The binder, a nanobody, lies across a largely helical face of its target, UPF0102 protein A3C11_02395 from the Parcubacteria group, and also reaches some neighboring loops. That face is crowded with arginines, broken up by an acidic residue and a few greasy patches. The structures and binding effects below are plausible, but all of them are computed and none has been measured.

Target sequence: MPIANSKIGQIGEDEAVGTLESKGYRIVTRNYDSPMGEIDIVAEKGRKLYFVEVKTSLDTHRDAFSPEERVDKRKRRRLQGLCEMYLARERIDPHTEWQIDIIAVTLDKDGKNPHIEHIENAVWDYRGVSY
Starting binder: QVQLQESGGGLVQPGGSLRLSCAASGRISNIRIMSWFRQAPGKEREFVAVAITYRGFTFYADSVQGRFTVSRDDAKNTVYLQMNSLKPEDTAVYYCAIPAGDASGEDAEYWGQGTQVTVSA

Structure prediction before any mutation:
Amino acid sequence: MPIANSKIGQIGEDEAVGTLESKGYRIVTRNYDSPMGEIDIVAEKGRKLYFVEVKTSLDTHRDAFSPEERVDKRKRRRLQGLCEMYLARERIDPHTEWQIDIIAVTLDKDGKNPHIEHIENAVWDYRGVSY
Amino acid sequence: QVQLQESGGGLVQPGGSLRLSCAASGRISNIRIMSWFRQAPGKEREFVAVAITYRGFTFYADSVQGRFTVSRDDAKNTVYLQMNSLKPEDTAVYYCAIPAGDASGEDAEYWGQGTQVTVSA
């Protein structure tokens, strides 16, 4: 039974990749693993990197920042940490621009008819940890 | 090659504090990521905290958030873990680590030998 949930997430990620590619992004890697969790998609367009979190649901459209789906500050900080780790581990040029995006994929109850919402620059670097 | 040496572990009562240190030595240059992990008996090794160079970014596992503080002395290539309000559940061997590719251009990750922390009445 767990296969159905992982299948829906995989469908959503595949839809997100297709959407990014149709918009001219190049997929650098998927499911980048680290001790703090996984980056769903790393993509580039131009000379800029995009760290993309994919949210998949089976119901109606939902905004990524709705109060009912509120991602607490902890999850946002974890995403920031994942990106910082990627940049450091992969020795990315410090002048390279980057941002964190969310792609929300909503499927009907049958897992079909995707609705895609691409929320650009959805997670900011917290100034409270910088000097 | 790189060597990591943890210190500061010991026996402490619940509610107590310990400060762990981990010094990196050897062929070290531009270490950007230093992390703490722990492993309790019979459990998998789990992430505790990370300190990443540049803007001083730090991040903590849910179980230790608010109680532990990670910091670095980059001049000494040393990372610290200040552990406050310790609980029996924090009992573990604590390891520091440098991920693959972050020291001396090598592909291997580096781990210390670990230091035992025991929290019991």

Numbering runs sequentially along each chain, so it won't match the usual antibody schemes. In the starting model, the binder's Phe57 and Phe59 (second binding loop, CDR2) lie on the target's helical Arg77, Gln80 and Glu84 region. Ile33 (CDR1) meets the target's Met85, Ala88 and Arg89, while the framework's Phe37 and Phe47 cover its Pro35 and Met36. Each step below tests changes on the working design, meaning the best one so far.

## Step 1: phenylalanine 57 to isoleucine, phenylalanine 59 to leucine

Both residues sit in CDR2. Phe57 rests against the target's Gln80, Gly81 and Glu84, and Phe59 covers Met36, Arg74, Arg77 and Arg78.

Our calculations indicate that this pair of changes strongly disfavors complex formation with the target, so the working design stays as it was. The variant has no trustworthy modelled placement, so its new contacts can't be read. A likely reason is the loss of two broad aromatic rings, though the pair doesn't show which one matters more.

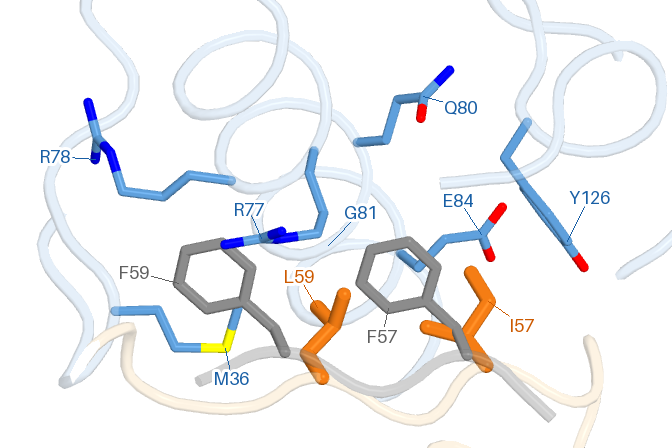
Binder residues 57 and 59 with phenylalanine (gray) changed to isoleucine and leucine (orange), near the target's Met36, Arg77, Arg78, Gln80, Gly81, Glu84 and Tyr126 (blue). Only one of the repeated predictions is pictured each time, with dashes for its possible hydrogen bonds; the discussion ignores those that don't recur across predictions.

## Step 2: arginine 55 to leucine, glycine 56 to aspartate

Arg55, in CDR2, forms a salt bridge with the target's Asp125. Its neighbor Gly56 has no steady contact with the target.

The binding outcome for this pair, with the working design as the point of comparison, is a large predicted loss, and neither change is kept. Again the model gives no reliable pose. Leucine has no charge to offer Asp125, which may explain part of the drop, but the effect of Asp56 can't be separated out.

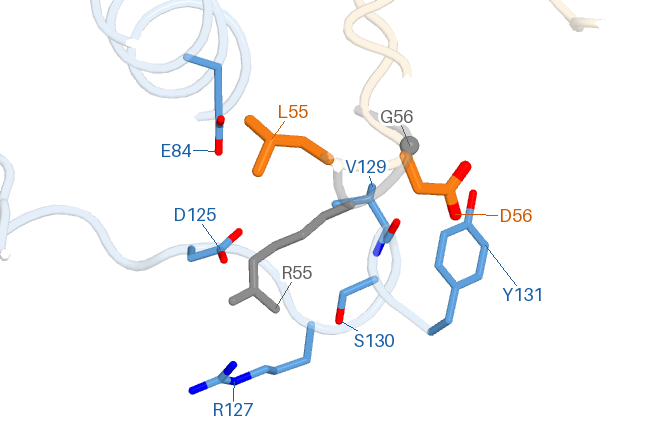
Arginine 55 to leucine and glycine 56 to aspartate, with the variant laid onto the earlier design's pose, near the target's Glu84, Asp125, Arg127, Val129, Ser130 and Tyr131.

## Step 3: tyrosine 54 to valine

Tyr54 is at the edge of the CDR2 contact, where it only grazes the target's Pro94.

In the valine 54 variant, recognition of the target is predicted to be improved over the working design, so valine is carried forward. Val54 makes only a slight contact of its own, now with the target's Ala88. A small greasy side chain suits a small greasy neighbor, but so light a touch doesn't fully explain the gain.

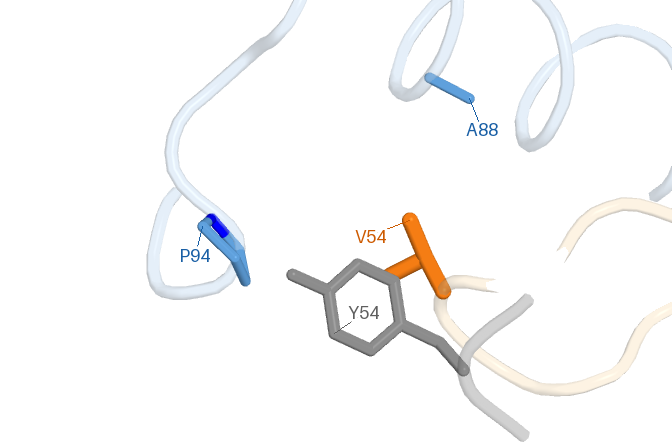
Tyrosine 54 to valine, near the target's Ala88 and Pro94.

## Step 4: phenylalanine 57 to leucine

This change takes position 57 on its own. In the working design, Phe57 lies against the target's Arg77, Gln80, Gly81 and Glu84.

Swap in leucine 57 and the binder ends up, by prediction, much weaker, so phenylalanine stays. No dependable pose comes out, so there are no new contacts to compare. Leucine is still greasy, which suggests that the flat, wide aromatic ring is what this patch misses.

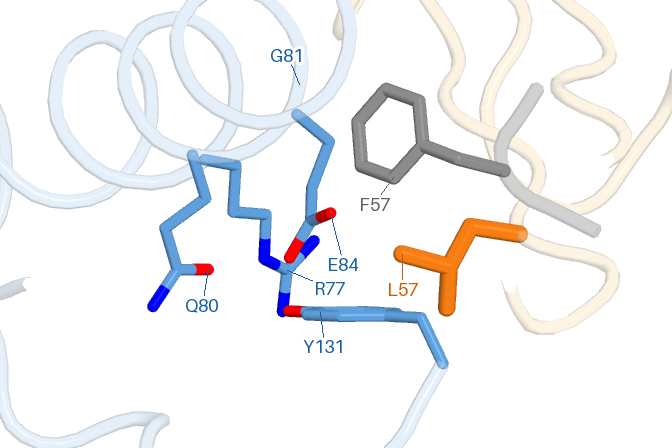
Phenylalanine 57 to leucine, near the target's Arg77, Gln80, Gly81, Glu84 and Tyr131.

## Step 5: proline 99 to glutamate, aspartate 107 to leucine

Both positions are in CDR3, the third binding loop. Pro99 just brushes the target's Arg89, and Asp107 has no steady contact.

Our calculations indicate that this pair favors complex formation with the target, and both changes join the working design. Glu99 now forms a salt bridge with Arg89, and Leu107 lies against the same arginine. A backbone hydrogen bond from the binder's Asp102 to the target's Arg91 disappears. Opposite charges meeting at Arg89 are a likely contributor, but the two changes came together, so neither can claim the gain.

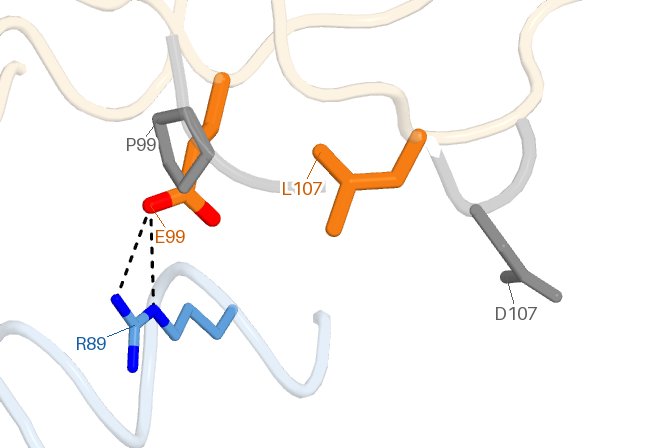
Proline 99 to glutamate and aspartate 107 to leucine, with the old binder laid onto the new pose, near the target's Arg89.

## Step 6: phenylalanine 59 to methionine

Phe59 still covers the target's Met36, Arg74, Arg77 and Arg78.

The binding outcome for methionine 59, with the working design as the point of comparison, is a predicted wash, so phenylalanine is retained. Met59 keeps Met36 and Arg78 but gives up Arg74 and Arg77. Elsewhere, the binder's Arg55 gains contact with Leu87, while Arg32, Ile33 and Phe47 lose contacts with Ala88, Arg89 and Pro35 respectively. Methionine is long and greasy, which may be why it can stand in here.

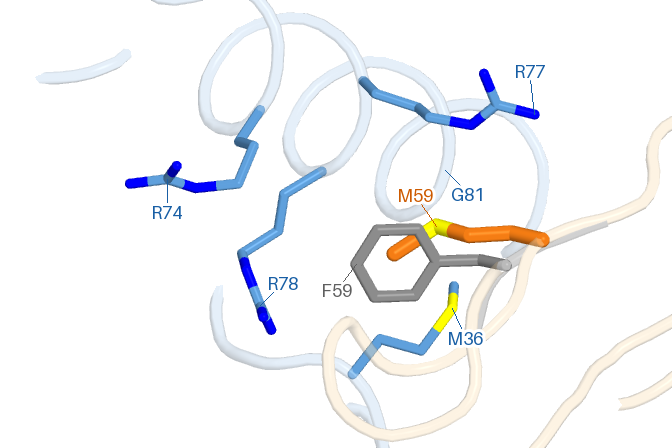
Phenylalanine 59 to methionine, near the target's Met36, Arg74, Arg77, Arg78 and Gly81.

## Step 7: leucine 107 to serine

Leu107, which arrived in step 5, lies against the target's Arg89.

In the serine 107 variant, recognition of the target is predicted to be equal to that of the working design, and leucine stays. Ser107 is smaller and keeps only a faint contact with Arg89. The leucine's contact therefore seems to add little.

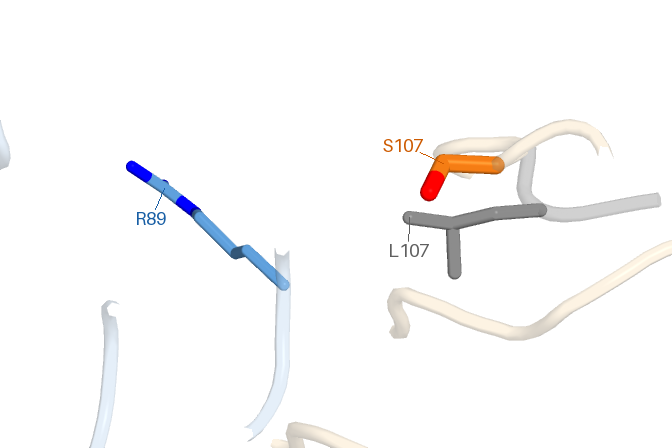
Leucine 107 to serine, near the target's Arg89.

## Step 8: arginine 32 to tryptophan, phenylalanine 57 to aspartate

Arg32, in CDR1, touches the target's Ala88 and Arg91, although its positive charge sits close to that of Arg91. Phe57 lies against Arg77, Gln80, Gly81 and Glu84.

Swap in both changes and the binder ends up much weaker by prediction, so neither is adopted. The pose can't be trusted, and the contacts can't be compared. Aspartate lacks the ring and puts a negative charge near Glu84, a plausible problem, while the effect of Trp32 remains unknown.

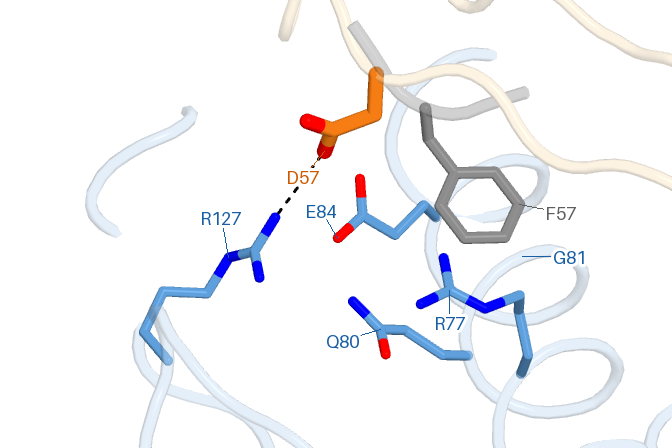
Phenylalanine 57 to aspartate, near the target's Arg77, Gln80, Gly81, Glu84 and Arg127.

## Step 9: arginine 32 to tyrosine, phenylalanine 59 to glutamine

The old residues are familiar: Arg32 against the target's Ala88 and Arg91, and Phe59 over Met36, Arg74, Arg77 and Arg78.

Our calculations indicate that this pair disfavors complex formation with the target, so both changes are dropped. Tyr32 keeps only Arg91. Gln59 touches Met36 and Arg77, and its side chain hydrogen-bonds to the backbone of Arg77. The binder's Tyr60 loses its backbone hydrogen bond to Arg74. The reduced contact at both positions fits the loss, but the pair doesn't divide the blame.

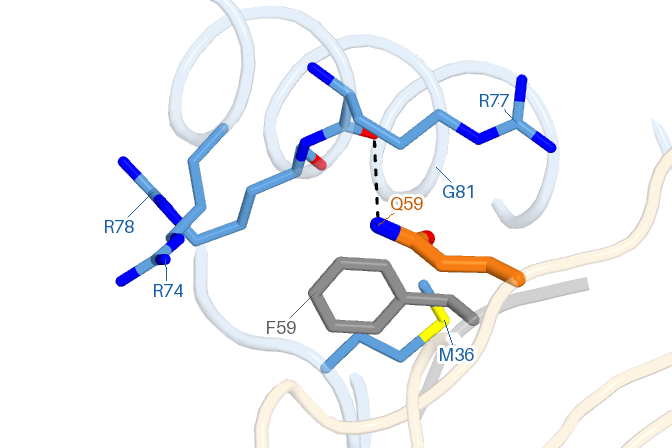
Phenylalanine 59 to glutamine, near the target's Met36, Arg74, Arg77, Arg78 and Gly81.

## Step 10: valine 50 to arginine, arginine 55 to tyrosine

Val50, in CDR2, sits against the target's Met36. In the working design, Arg55 forms a salt bridge with the target's Glu84, with the like-charged Arg127 nearby.

The binding outcome for this pair, with the working design as the point of comparison, is a large predicted loss, and the design is unchanged. No believable pose emerges. The pair puts a charge where a greasy residue met Met36 and removes one that paired with Glu84; either could hurt.

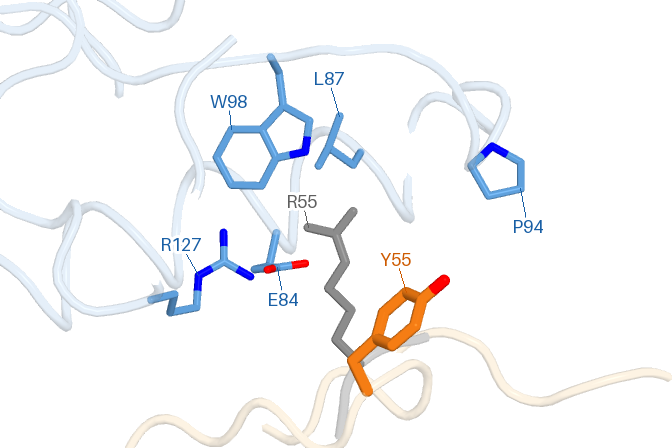
Arginine 55 to tyrosine, with the variant laid onto the earlier design's pose, near the target's Glu84, Leu87, Pro94, Trp98 and Arg127.

## Step 11: threonine 53 to valine, glycine 101 to aspartate

Neither Thr53 in CDR2 nor Gly101 in CDR3 has a steady contact with the target.

In this double variant, recognition of the target is predicted to be improved over the working design, and both changes are carried forward. Asp101 forms a salt bridge with the target's Arg91, while Val53 still touches nothing steadily. Arg55 gains contact with Leu87, and Arg32 gives up Ala88. The new charge pair is the likelier source of the gain, though the two changes were never separated.

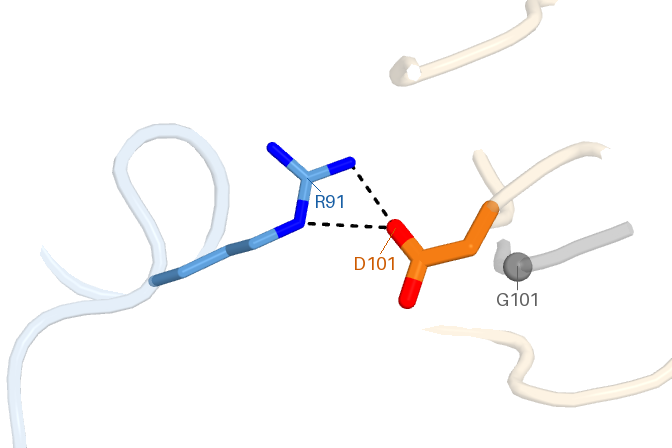
Glycine 101 to aspartate, near the target's Arg91.

## Step 12: phenylalanine 59 to isoleucine, glutamate 99 to arginine

Phe59 covers the target's Met36, Arg74, Arg77 and Arg78, and Glu99 holds its salt bridge with Arg89.

Swap in both changes and the binder ends up much weaker by prediction, so the working design keeps Phe59 and Glu99. The model offers no pose worth reading. Arg99 would put like charge near Arg89, a probable cost, but Ile59 may contribute too.

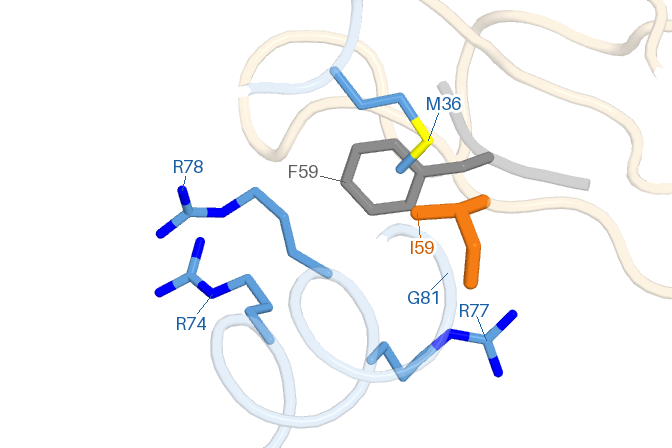
Phenylalanine 59 to isoleucine, near the target's Met36, Arg74, Arg77, Arg78 and Gly81.

## Step 13: valine 54 to tyrosine, glutamate 99 to proline

This pair returns both positions to their starting residues. Val54 now rests on the target's Ala88, and Glu99 is bridged to Arg89.

Our calculations indicate that the pair strongly disfavors complex formation with the target, so valine and glutamate remain. Tyr54 moves to Pro94, and Pro99 touches Arg89 without any charge to pair with it. Arg32 regains Ala88, but Val50 loses Met36. The missing salt bridge is a reasonable suspect, though not an isolated one.

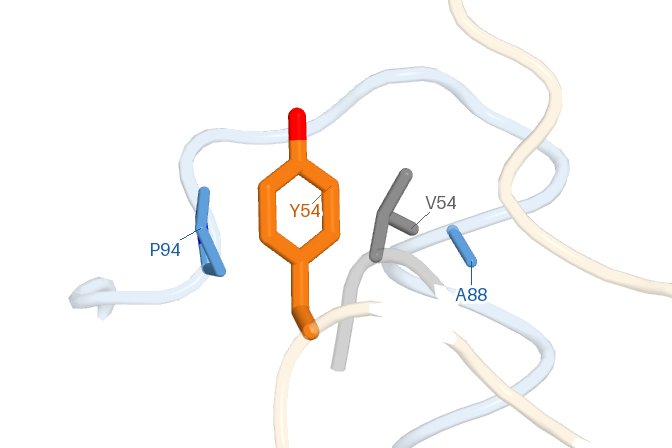
Valine 54 to tyrosine, near the target's Ala88 and Pro94.

## Step 14: isoleucine 33 to leucine

Ile33, in CDR1, nestles against the target's Met85, Ala88 and Arg89.

The binding outcome for leucine 33, with the working design as the point of comparison, is a predicted loss, and isoleucine stays. Leu33 keeps Met85 and Arg89 but loses Ala88. The two side chains are equally greasy and equal in size, so the difference in shape probably matters.

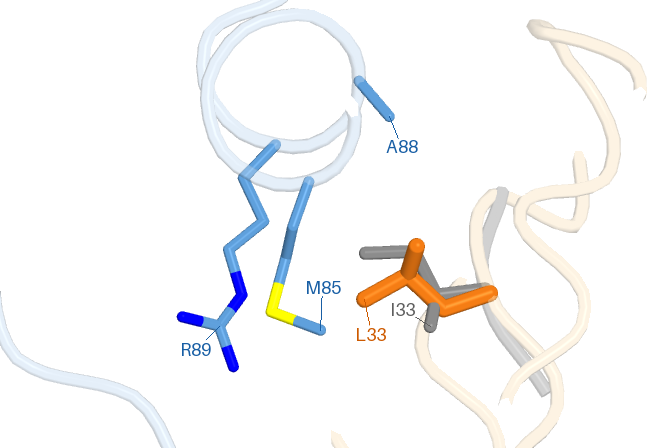
Isoleucine 33 to leucine, near the target's Met85, Ala88 and Arg89.

## Step 15: phenylalanine 57 to glutamine, phenylalanine 59 to glutamine

Phe57 lies against the target's Arg77, Gln80, Gly81 and Glu84, and Phe59 against Met36, Arg74, Arg77 and Arg78.

In this double variant, recognition of the target is predicted to be poorer than in the working design, and both phenylalanines stay. Gln57 keeps only Glu84, and Gln59 touches Met36 and Gly81. Val50 loses Met36, and the binder's Thr58 loses its backbone hydrogen bond to Arg77. Polar, ringless side chains seem to cover this surface less well.

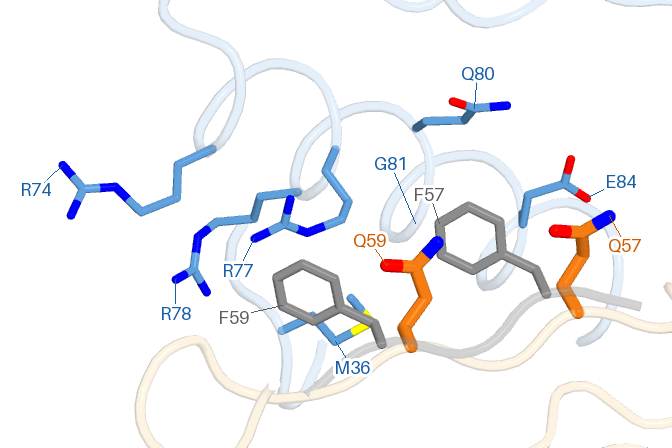
Phenylalanines 57 and 59 to glutamine, near the target's Met36, Arg74, Arg77, Arg78, Gln80, Gly81 and Glu84.

## Where it ends up

The best design is the one from step 11, carrying Val53, Val54, Glu99, Asp101 and Leu107. It is predicted to bind far better than the start, and its modelled interface earns moderate confidence.

Final binder: QVQLQESGGGLVQPGGSLRLSCAASGRISNIRIMSWFRQAPGKEREFVAVAIVVRGFTFYADSVQGRFTVSRDDAKNTVYLQMNSLKPEDTAVYYCAIEADDASGELAEYWGQGTQVTVSA

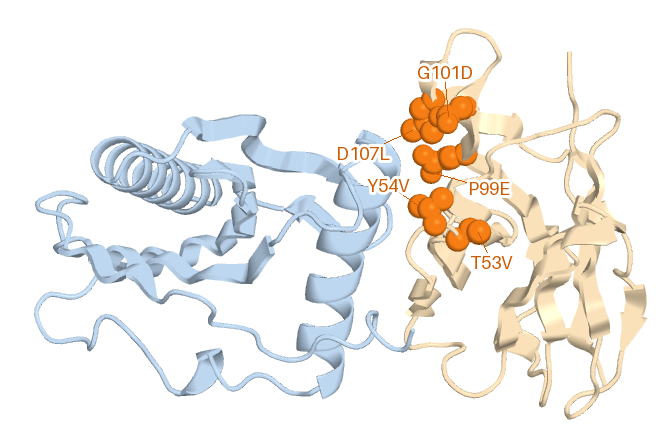
The whole final complex, with the target in pale blue, the binder in pale orange and the side chains that differ from the start as orange spheres.

## What this target wants from a binder

The predictions favor an aromatic anchor at position 57, over the target's Arg77, Gln80, Gly81 and Glu84. Leucine fails there on its own, and isoleucine, aspartate and glutamine appear only in losing pairs. Position 59 favors a large greasy residue: phenylalanine and methionine come out level, while leucine, isoleucine and glutamine lose only in company, so their own effects are uncertain.

Position 33 favors isoleucine over leucine against Met85, Ala88 and Arg89. Position 54 favors small valine over tyrosine near Ala88.

The target's arginines appear to reward acidic partners in CDR3: Glu99 for Arg89 and Asp101 for Arg91. Both arrived in pairs, so that credit is provisional. Position 107 tolerates leucine or serine. In CDR2, Arg55 is worth keeping for Glu84, since both pairs that remove it lose heavily, and Val50 suits Met36.

What to avoid, with the same caution about pairs, is positive charge facing Arg89, negative charge at position 57 near Glu84, and trading the CDR2 rings for smaller or polar side chains. The framework contacts, Phe37 and Phe47 on the Pro35 and Met36 loop and Asp62 and Gln65 on Arg74, were never varied, so their importance is still an open question.